The target is a CENP-V/GFA domain-containing protein from Gammaproteobacteria.

Target sequence: MYASCLCGQVKLVIKTAFISSSICHCQQCQKSHGAASAAYGVALKSEVEWLSGKKRVRKFASSERVRRGFCKDCGTNIYFYHKDHPNHLDIPLAILDTKPNLTPQCHIFVDSKVGWDPILDDLPQHAQSC

Starting antibody Fv, numbered sequentially along each chain: VH: QVQLVQSGAEVKKPGASVKVSCKASGYTFTQHLLHWVRQAPGQGLEWMGRINPRSGGAKYAPRLQDRVTMTRDTSTSTVYMELSSLRSEDTAVYYCARILGIRPTYWGQGTTVTVSS VL: DVVMTQSPLSLPVTLGQPASISCKSSQSLLLFYGGNTLNWFQQRPGQSPRRLIVEGSKRDSGVPDRFSGSGSGTDFTLKISRVEAEDVGVYYCMQFLQLPFTFGQGTRLEIK

Co-folded model of the target and the binder:
Amino acid sequence: MYASCLCGQVKLVIKTAFISSSICHCQQCQKSHGAASAAYGVALKSEVEWLSGKKRVRKFASSERVRRGFCKDCGTNIYFYHKDHPNHLDIPLAILDTKPNLTPQCHIFVDSKVGWDPILDDLPQHAQSC
Amino acid sequence: QVQLVQSGAEVKKPGASVKVSCKASGYTFTQHLLHWVRQAPGQGLEWMGRINPRSGGAKYAPRLQDRVTMTRDTSTSTVYMELSSLRSEDTAVYYCARILGIRPTYWGQGTTVTVSS
Amino acid sequence: DVVMTQSPLSLPVTLGQPASISCKSSQSLLLFYGGNTLNWFQQRPGQSPRRLIVEGSKRDSGVPDRFSGSGSGTDFTLKISRVEAEDVGVYYCMQFLQLPFTFGQGTRLEIK
């Protein structure tokens, strides 16, 4: 699966299937993406290859244990990283240039879901995450 | 207060159709899926399908998909389940319900459908 | 389809004694971030079902603390620490991982 930022300076490939995928409704995801929610695929960090522009990615510490990488030139969110899962890198599905090999399996952090964008799919909904 | 109020009991002949209504109140009708679950006498629960009240789109249990149709009327906040080509095995109590999500579940009072020759 | 298997199907219990109901699924109900996609329901005689246990372990609003759920993946257990007369009814597990949603066969709890 290939992914890139809006300006095209950051390019990466995810070499294996996502091991899980979810739609996150937490406030940090809402603010980081300027959106009602954000869909992620969980990749093994070792299976993510940076094709170009890795040096253009800046990290933001949105909490003590979370780092969010974004393109410094266009602002596109590239990854989510949690220190409790050091071998994982979560990739926003929206930056994929190819179809995801695993679509979202659930909604998480639904306690902070916006009121104007209802969930009308059949996916499990969770107040928090595990 | 959320309520799901269903239509009354029905007695049908084999080969007929039945249409059960479920009127929702106490919440924004178009923001929650509604499910149908049935229970034959002395038997367990069987999921029949669900309807998206916003779009009218429905999904059905594969076992019933040839005979079941779910529709809604947003102006009356009412969902309908129609089961055709009735057989004696379709004798059951039919429930509409909100059964998913993190919020409390709500169930209609049930509608008894009796299919006898 | 995900097959849900309950045991026992009939459970006679003396008032004040514990009860335990098993539910097994044909595939894992555990999601990486979401947790277990299994709920427990109670149906008292002549009533609509009500949800008791959410996501395998969390008591729903208004459910007495004598009810508890445990297990993960494919094996789940509902326990009642001290059975009361109002607990008579049928108990169902239900998976909500994927359509069609499926229930266990039910466990009829009776006072002997």
């Amino acid at each position: 699966m290939y992914a890139s930022c809006l300006c095209g300076q950051v390019k990466l490939v995810i070499k294996t299937a996502f091991i899980s995928s979810s739609i996150c409704h937490c406030q940090q995801c809402q603010k980081s993406h300027g959106a009602a929610s954000a869909a992620y695929g969980v990749a093994l960090k070792s299976e993510v290859e940076w094709l170009s522009g890795k040096k253009r990615v800046r990290k933001f510490a949105s909490s003590e244990r979370v780092r969010r990488g974004f393109c410094k030139d266009c602002g596109t969110n590239i990854y989510f990283y949690h220190k409790d899962h050091p071998n994982h890198l979560d990739i926003p599905l929206a930056i994929l240039d190819t179809k995801p090999n695993l679509t979202p399996q659930c909604h998480i952090f639904v306690d902070s879901k916006v009121g104007w964008d209802p969930i009308l799919d059949d996916l499990p909904q969770h107040a928090q995450s595990c | 207060q959320v309520q799901l109020v269903q239509s009354g009991a029905e007695v049908k002949k084999p080969g007929a159709s039945v249409k059960v209504s479920c009127k929702a109140s106490g919440y924004t009708f178009t923001q929650h899926l509604l499910h149908w679950v049935r229970q034959a006498p002395g038997q367990g629960l069987e999921w029949m399908g669900r309807i998206n009240p916003r779009s009218g789109g429905a999904k059905y249990a594969p076992r019933l998909q040839d005979r079941v149709t779910m529709t809604r009327d947003t102006s009356t906040s009412t969902v309908y389940m129609e089961l055709s080509s009735l057989r004696s095995e379709d004798t059951a109590v039919y429930y509409c319900a909100r059964i998913l999500g993190i919020r409390p579940t709500y169930w209609g009072q049930g509608t008894t459908v009796t299919v006898s020759s | 389809d995900v097959v849900m298997t309950q045991s026992p199907l009939s459970l006679p219990v003396t008032l004040g004694q514990p009860a335990s109901i098993s539910c097994k699924s044909s595939q894992s109900l555990l999601l990486f971030y979401g947790g277990n996609t299994l709920n427990w329901f109670q149906q008292r005689p002549g009533q609509s079902p009500r949800r008791l246990i959410v996501e395998g372990s969390k008591r729903d609003s208004g459910v007495p603390d004598r009810f508890s759920g445990s297990g993960s993946g494919t094996d789940f257990t509902l326990k009642i620490s001290r059975v009361e007369a109002e607990d008579v009814g049928v108990y169902y597990c239900m998976q909500f991982l994927q359509l069609p949603f499926t229930f266990g066969q039910g466990t009829r709890l009776e006072i002997k």

Every structure and binding outcome here is a prediction, with no laboratory measurement behind it.

The first design, heavy L100N/light Y33S, was predicted to hurt binding badly. In the starting antibody, light Y33 in CDR-L1 lay against target V42 and I108, hydrogen-bonded to D90 and paired its backbone with that of C130. Heavy L100 in CDR-H3 had no consistent contact. The variant could not be placed reliably on the target. Serine probably lacked the tyrosine's reach, though either replacement could have been responsible. The starting antibody remained the current lead.

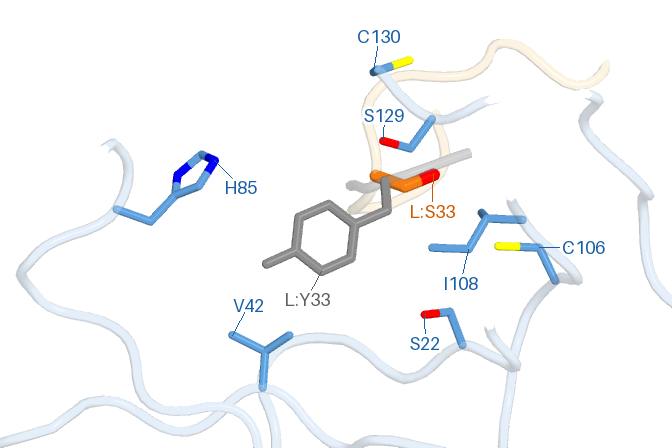
Light Y33S laid onto the earlier design's pose near target V42, I108 and C130, with the old side chain gray, the new one orange and target residues blue. The close-ups each come from a single predicted structure, whose polar contacts are dashed; some don't hold up in repeat predictions, and the text doesn't count them.

Heavy I102P/light F96T looked roughly neutral for predicted binding. Heavy I102 in CDR-H3 had rested against target V110, D111, H126 and A127, whereas proline only grazed Q125. In CDR-L3, threonine kept just a trace of the phenylalanine's contact with target P124. Elsewhere, light L31 lost target Q105, and light E55 traded its hydrogen bond to H126 for one to the backbone of A127. The contacts did not explain why thinner packing cost so little. Neither replacement was kept.

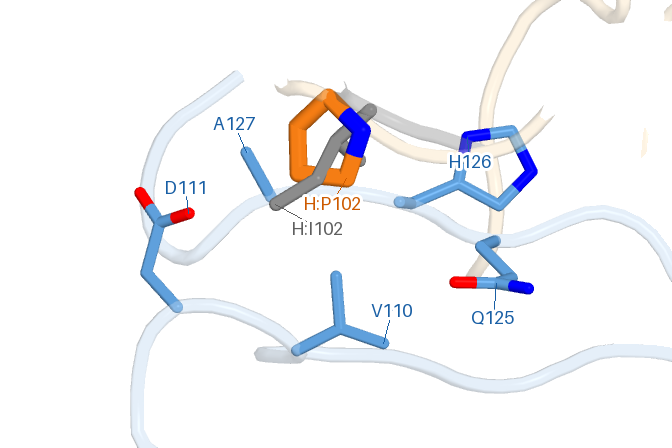
Heavy I102P beside target V110, D111, Q125, H126 and A127.

Against the target, heavy T30L/light G35V made for a far worse predicted binder and was discarded. Heavy T30 in CDR-H1 had only brushed target L120, as light G35 in CDR-L1 had H126 and C130, yet the variant had no dependable binding mode. Glycine allows backbone shapes that branched valine resists, so the light loop may have been distorted, but neither replacement was tested alone.

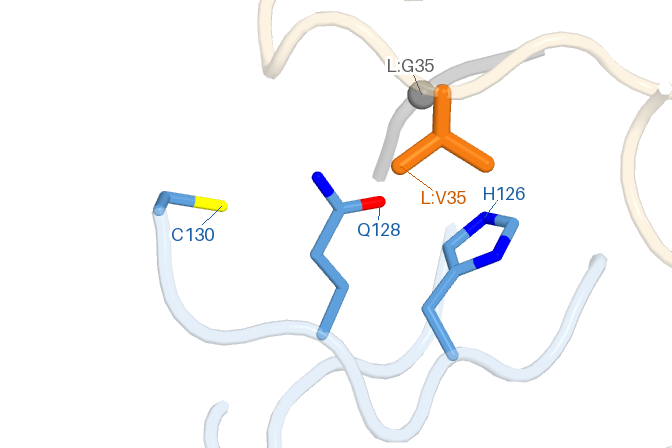
Light G35V near target H126, Q128 and C130.

The light F96M variant was one to drop, with far worse computed binding. The phenylalanine had leaned on target P124, a common pairing of an aromatic ring with proline, and methionine left the complex too uncertain to assign contacts. Loss of the ring was not a sufficient explanation, since threonine had been tolerated here alongside heavy I102P. The cause remained unclear.

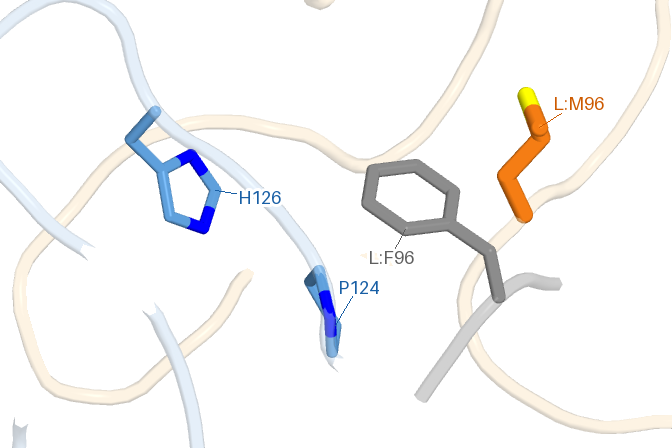
Light F96M beside target P124 and H126.

The prediction for heavy I102M/light Y33N was a severe loss of binding, and the current lead stood. The design altered both the heavy-chain contact around target V110 and the light-chain contact with V42, I108 and D90, and no trustworthy arrangement emerged. Asparagine can form hydrogen bonds but, like serine, may have been too short for this site. The methionine's share of the loss was unknown.

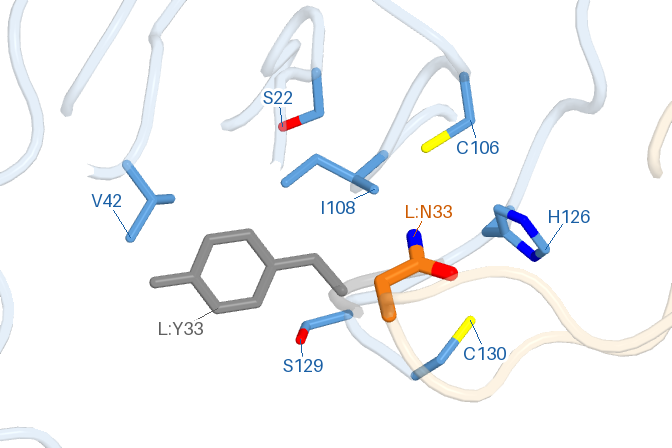
Light Y33N among target V42, C106, I108 and C130.

Light Y33R was predicted to help binding and became the current lead. Arginine gave up the tyrosine's packing against target I108 but preserved the V42 contact and the backbone pairing with C130. The hydrogen bond to target D90 became a salt bridge, and the residue also hydrogen-bonded to H85 and, through its backbone, to S129. The site seemed to suit a long side chain that could lie along a hydrophobic surface and deliver a positive charge to the aspartate.

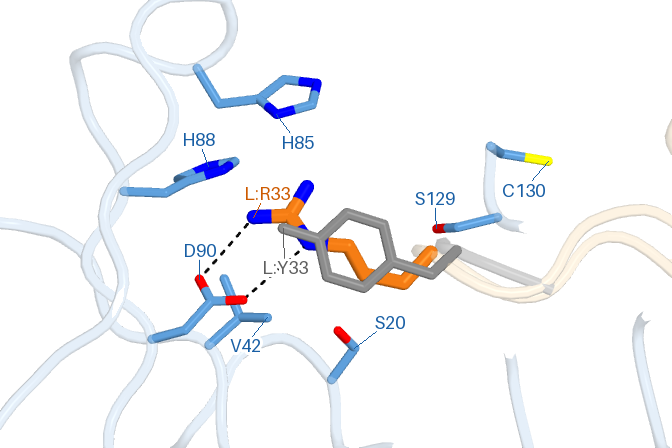
Light Y33R with target V42, H85, D90, S129 and C130.

On that background, heavy I102P alone made for an essentially unchanged binder in the prediction and was not adopted. Proline sat against target V110, Q125 and A127, where isoleucine had covered V110, D111, H126 and A127. One compact nonpolar side chain apparently served about as well as the other.

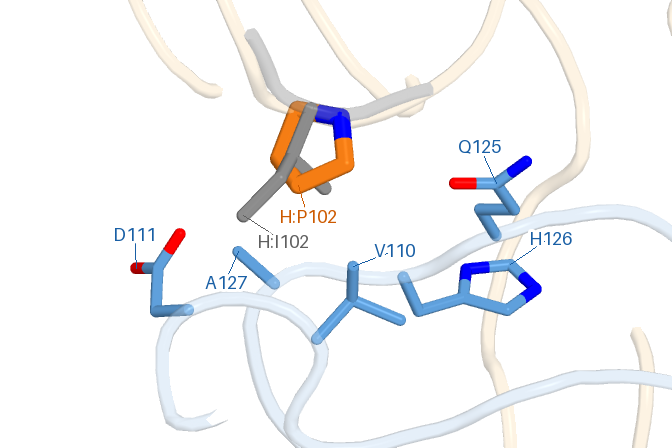
Heavy I102P with target V110, D111, Q125, H126 and A127.

The light G34M variant was set aside, as it was expected to bind worse. The glycine in CDR-L1 had offered a backbone hydrogen bond to target H126. Methionine retained it and added packing against S22, C106 and I108, while light F32 picked up target I19. However, light L31 lost target P124, and light R33 lost its backbone pairing with C130. Making room for the large side chain probably shifted the loop, costing more than the new packing returned.

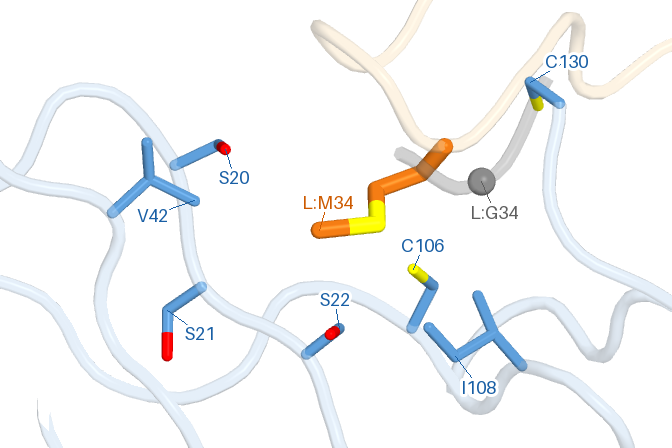
Light G34M among target S22, C106, I108 and C130.

Heavy I102Y seemed not to matter for predicted binding, so isoleucine stayed. Tyrosine hydrogen-bonded to target D111 and lay against D111 and A127, but gave up V110 and H126. With isoleucine, proline and tyrosine all faring alike, this position appeared to have no strong preference among quite different shapes.

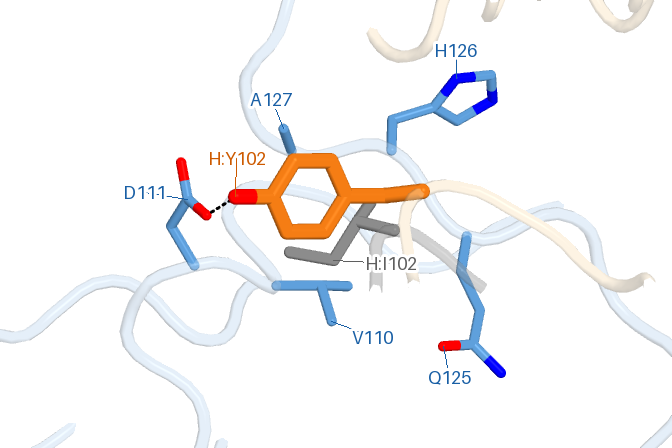
Heavy I102Y next to target V110, D111, H126 and A127.

Light L99I came out neutral in the computation and was not carried forward. At this CDR-L3 position, leucine and isoleucine both rested against target D122. They are similar in size and neither can pair with a carboxylate, so the aspartate presumably saw little difference.

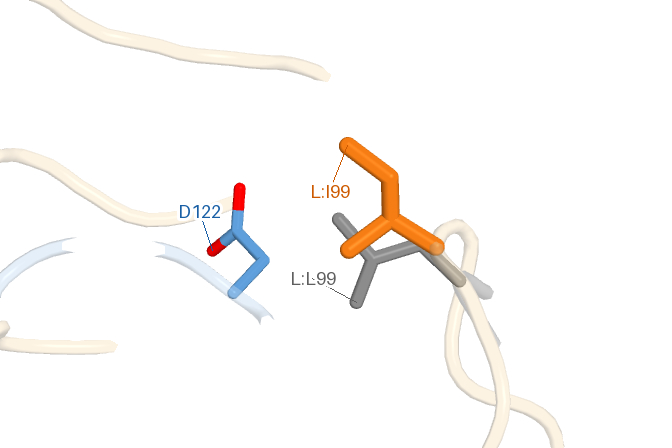
Light L99I beside target D122.

Light T37W/L99H made for a much poorer modelled binder, leaving the current lead in place. Light T37 in CDR-L1 had been tucked against target P124 and light L99 against D122, but the variant found no convincing position on the target. Tryptophan is far larger than threonine, which made crowding a plausible cause, although the histidine could also have contributed.

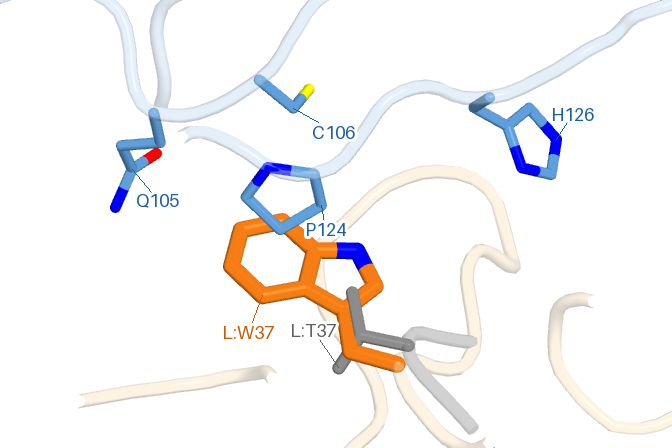
Light T37W near target Q105, C106, P124 and H126.

The heavy Q31D/light G34A variant was a keeper: it was predicted to bind better and became the current lead. In CDR-H1, aspartate lay against target P118 as glutamine had. Light A34 kept the backbone hydrogen bond to target H126 and now packed against that residue too. Next door, light R33 gained a hydrogen bond to target H88 and lost its backbone bond to S129. A methyl group may have fitted where methionine disturbed the loop, but the gain could not be assigned to either replacement alone.

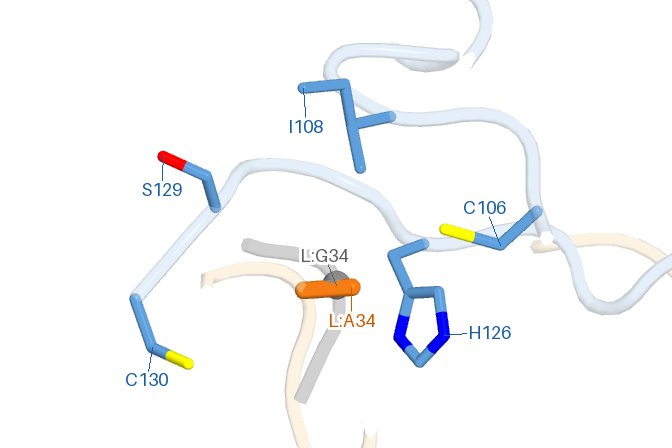
Light G34A with target H126, S129 and C130.

Light R33S was predicted to damage binding severely and was rejected. Arginine had lain along target V42 and H85, hydrogen-bonded to H88, formed the salt bridge with D90 and paired its backbone with C130. With serine, no reliable complex emerged. This single replacement isolated the position's importance and supported the idea that short side chains here had contributed to the earlier losses with serine and asparagine.

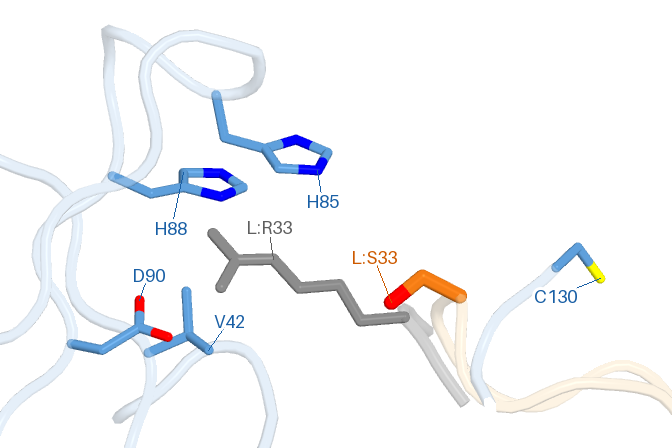
Light R33S among target V42, H85, H88, D90 and C130.

Light T37Y looked very harmful to computed binding, so threonine was retained. In place of the small side chain against target P124, the design carried a large ring, and its position on the target could not be settled. Together with the tryptophan design, this suggested that there was little spare room at light 37.

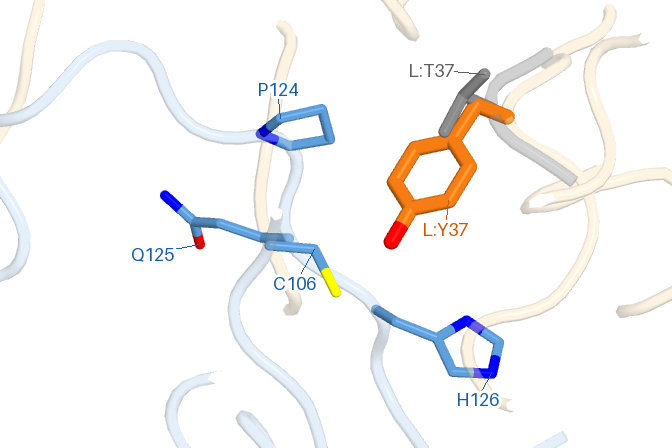
Light T37Y near target C106, P124, Q125 and H126.

Against the target, light L99R made for a better predicted binder and became the current lead. Arginine kept the leucine's packing against target D122 and added a salt bridge to it. Heavy K59 lost its own bridge to that aspartate, while heavy R50 held on. Since isoleucine had changed little, the positive charge was the likely benefit, perhaps better placed than that of the lysine it displaced.

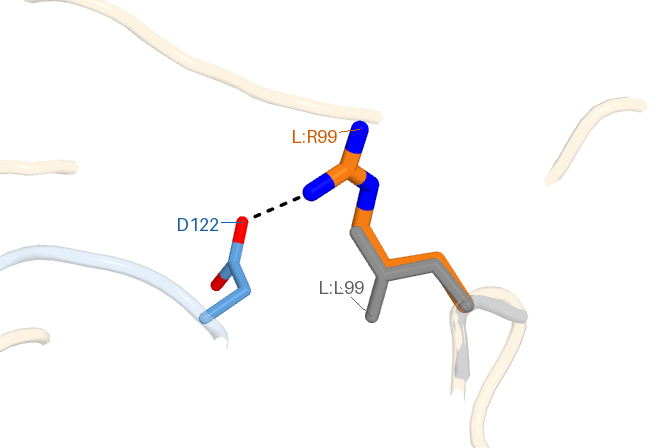
Light L99R beside target D122.

The best design overall carried heavy Q31D and light Y33R/G34A/L99R. It was predicted to bind far better than the starting antibody, with a confidently modelled interface.

Final sequence: VH: QVQLVQSGAEVKKPGASVKVSCKASGYTFTDHLLHWVRQAPGQGLEWMGRINPRSGGAKYAPRLQDRVTMTRDTSTSTVYMELSSLRSEDTAVYYCARILGIRPTYWGQGTTVTVSS VL: DVVMTQSPLSLPVTLGQPASISCKSSQSLLLFRAGNTLNWFQQRPGQSPRRLIVEGSKRDSGVPDRFSGSGSGTDFTLKISRVEAEDVGVYYCMQFLQRPFTFGQGTRLEIK

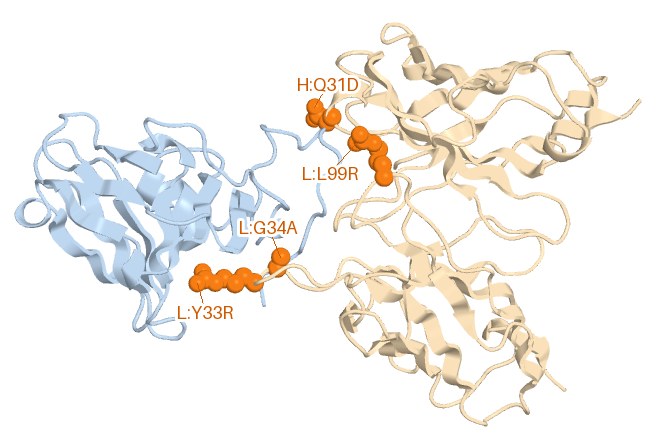
The whole final complex, with the target pale blue, the antibody pale orange and the side chains that differ from the start shown as orange spheres.

For this target, the predictions favored positive charges reaching its aspartates D90 and D122. The clearest case was light 33, where arginine paired with D90, lay along V42 and kept a backbone link to C130. Tyrosine served less well, and every design with a short polar residue there fared far worse. At target D122, arginine was preferred at light 99, alongside heavy R50.

Around those charges, the favored interface packed light L31, T37 and F96 against target P124, light F32 against I19, S20 and H88, and heavy L33, N52 and R54 against L120. Light A34 at target H126 and heavy D31 at P118 were favored as a pair, while heavy 102 accepted isoleucine, proline or tyrosine. The predictions argued for small side chains at light 34 and 37, and against methionine at light 34 or 96, large rings at light 37 and the combination heavy T30L/light G35V.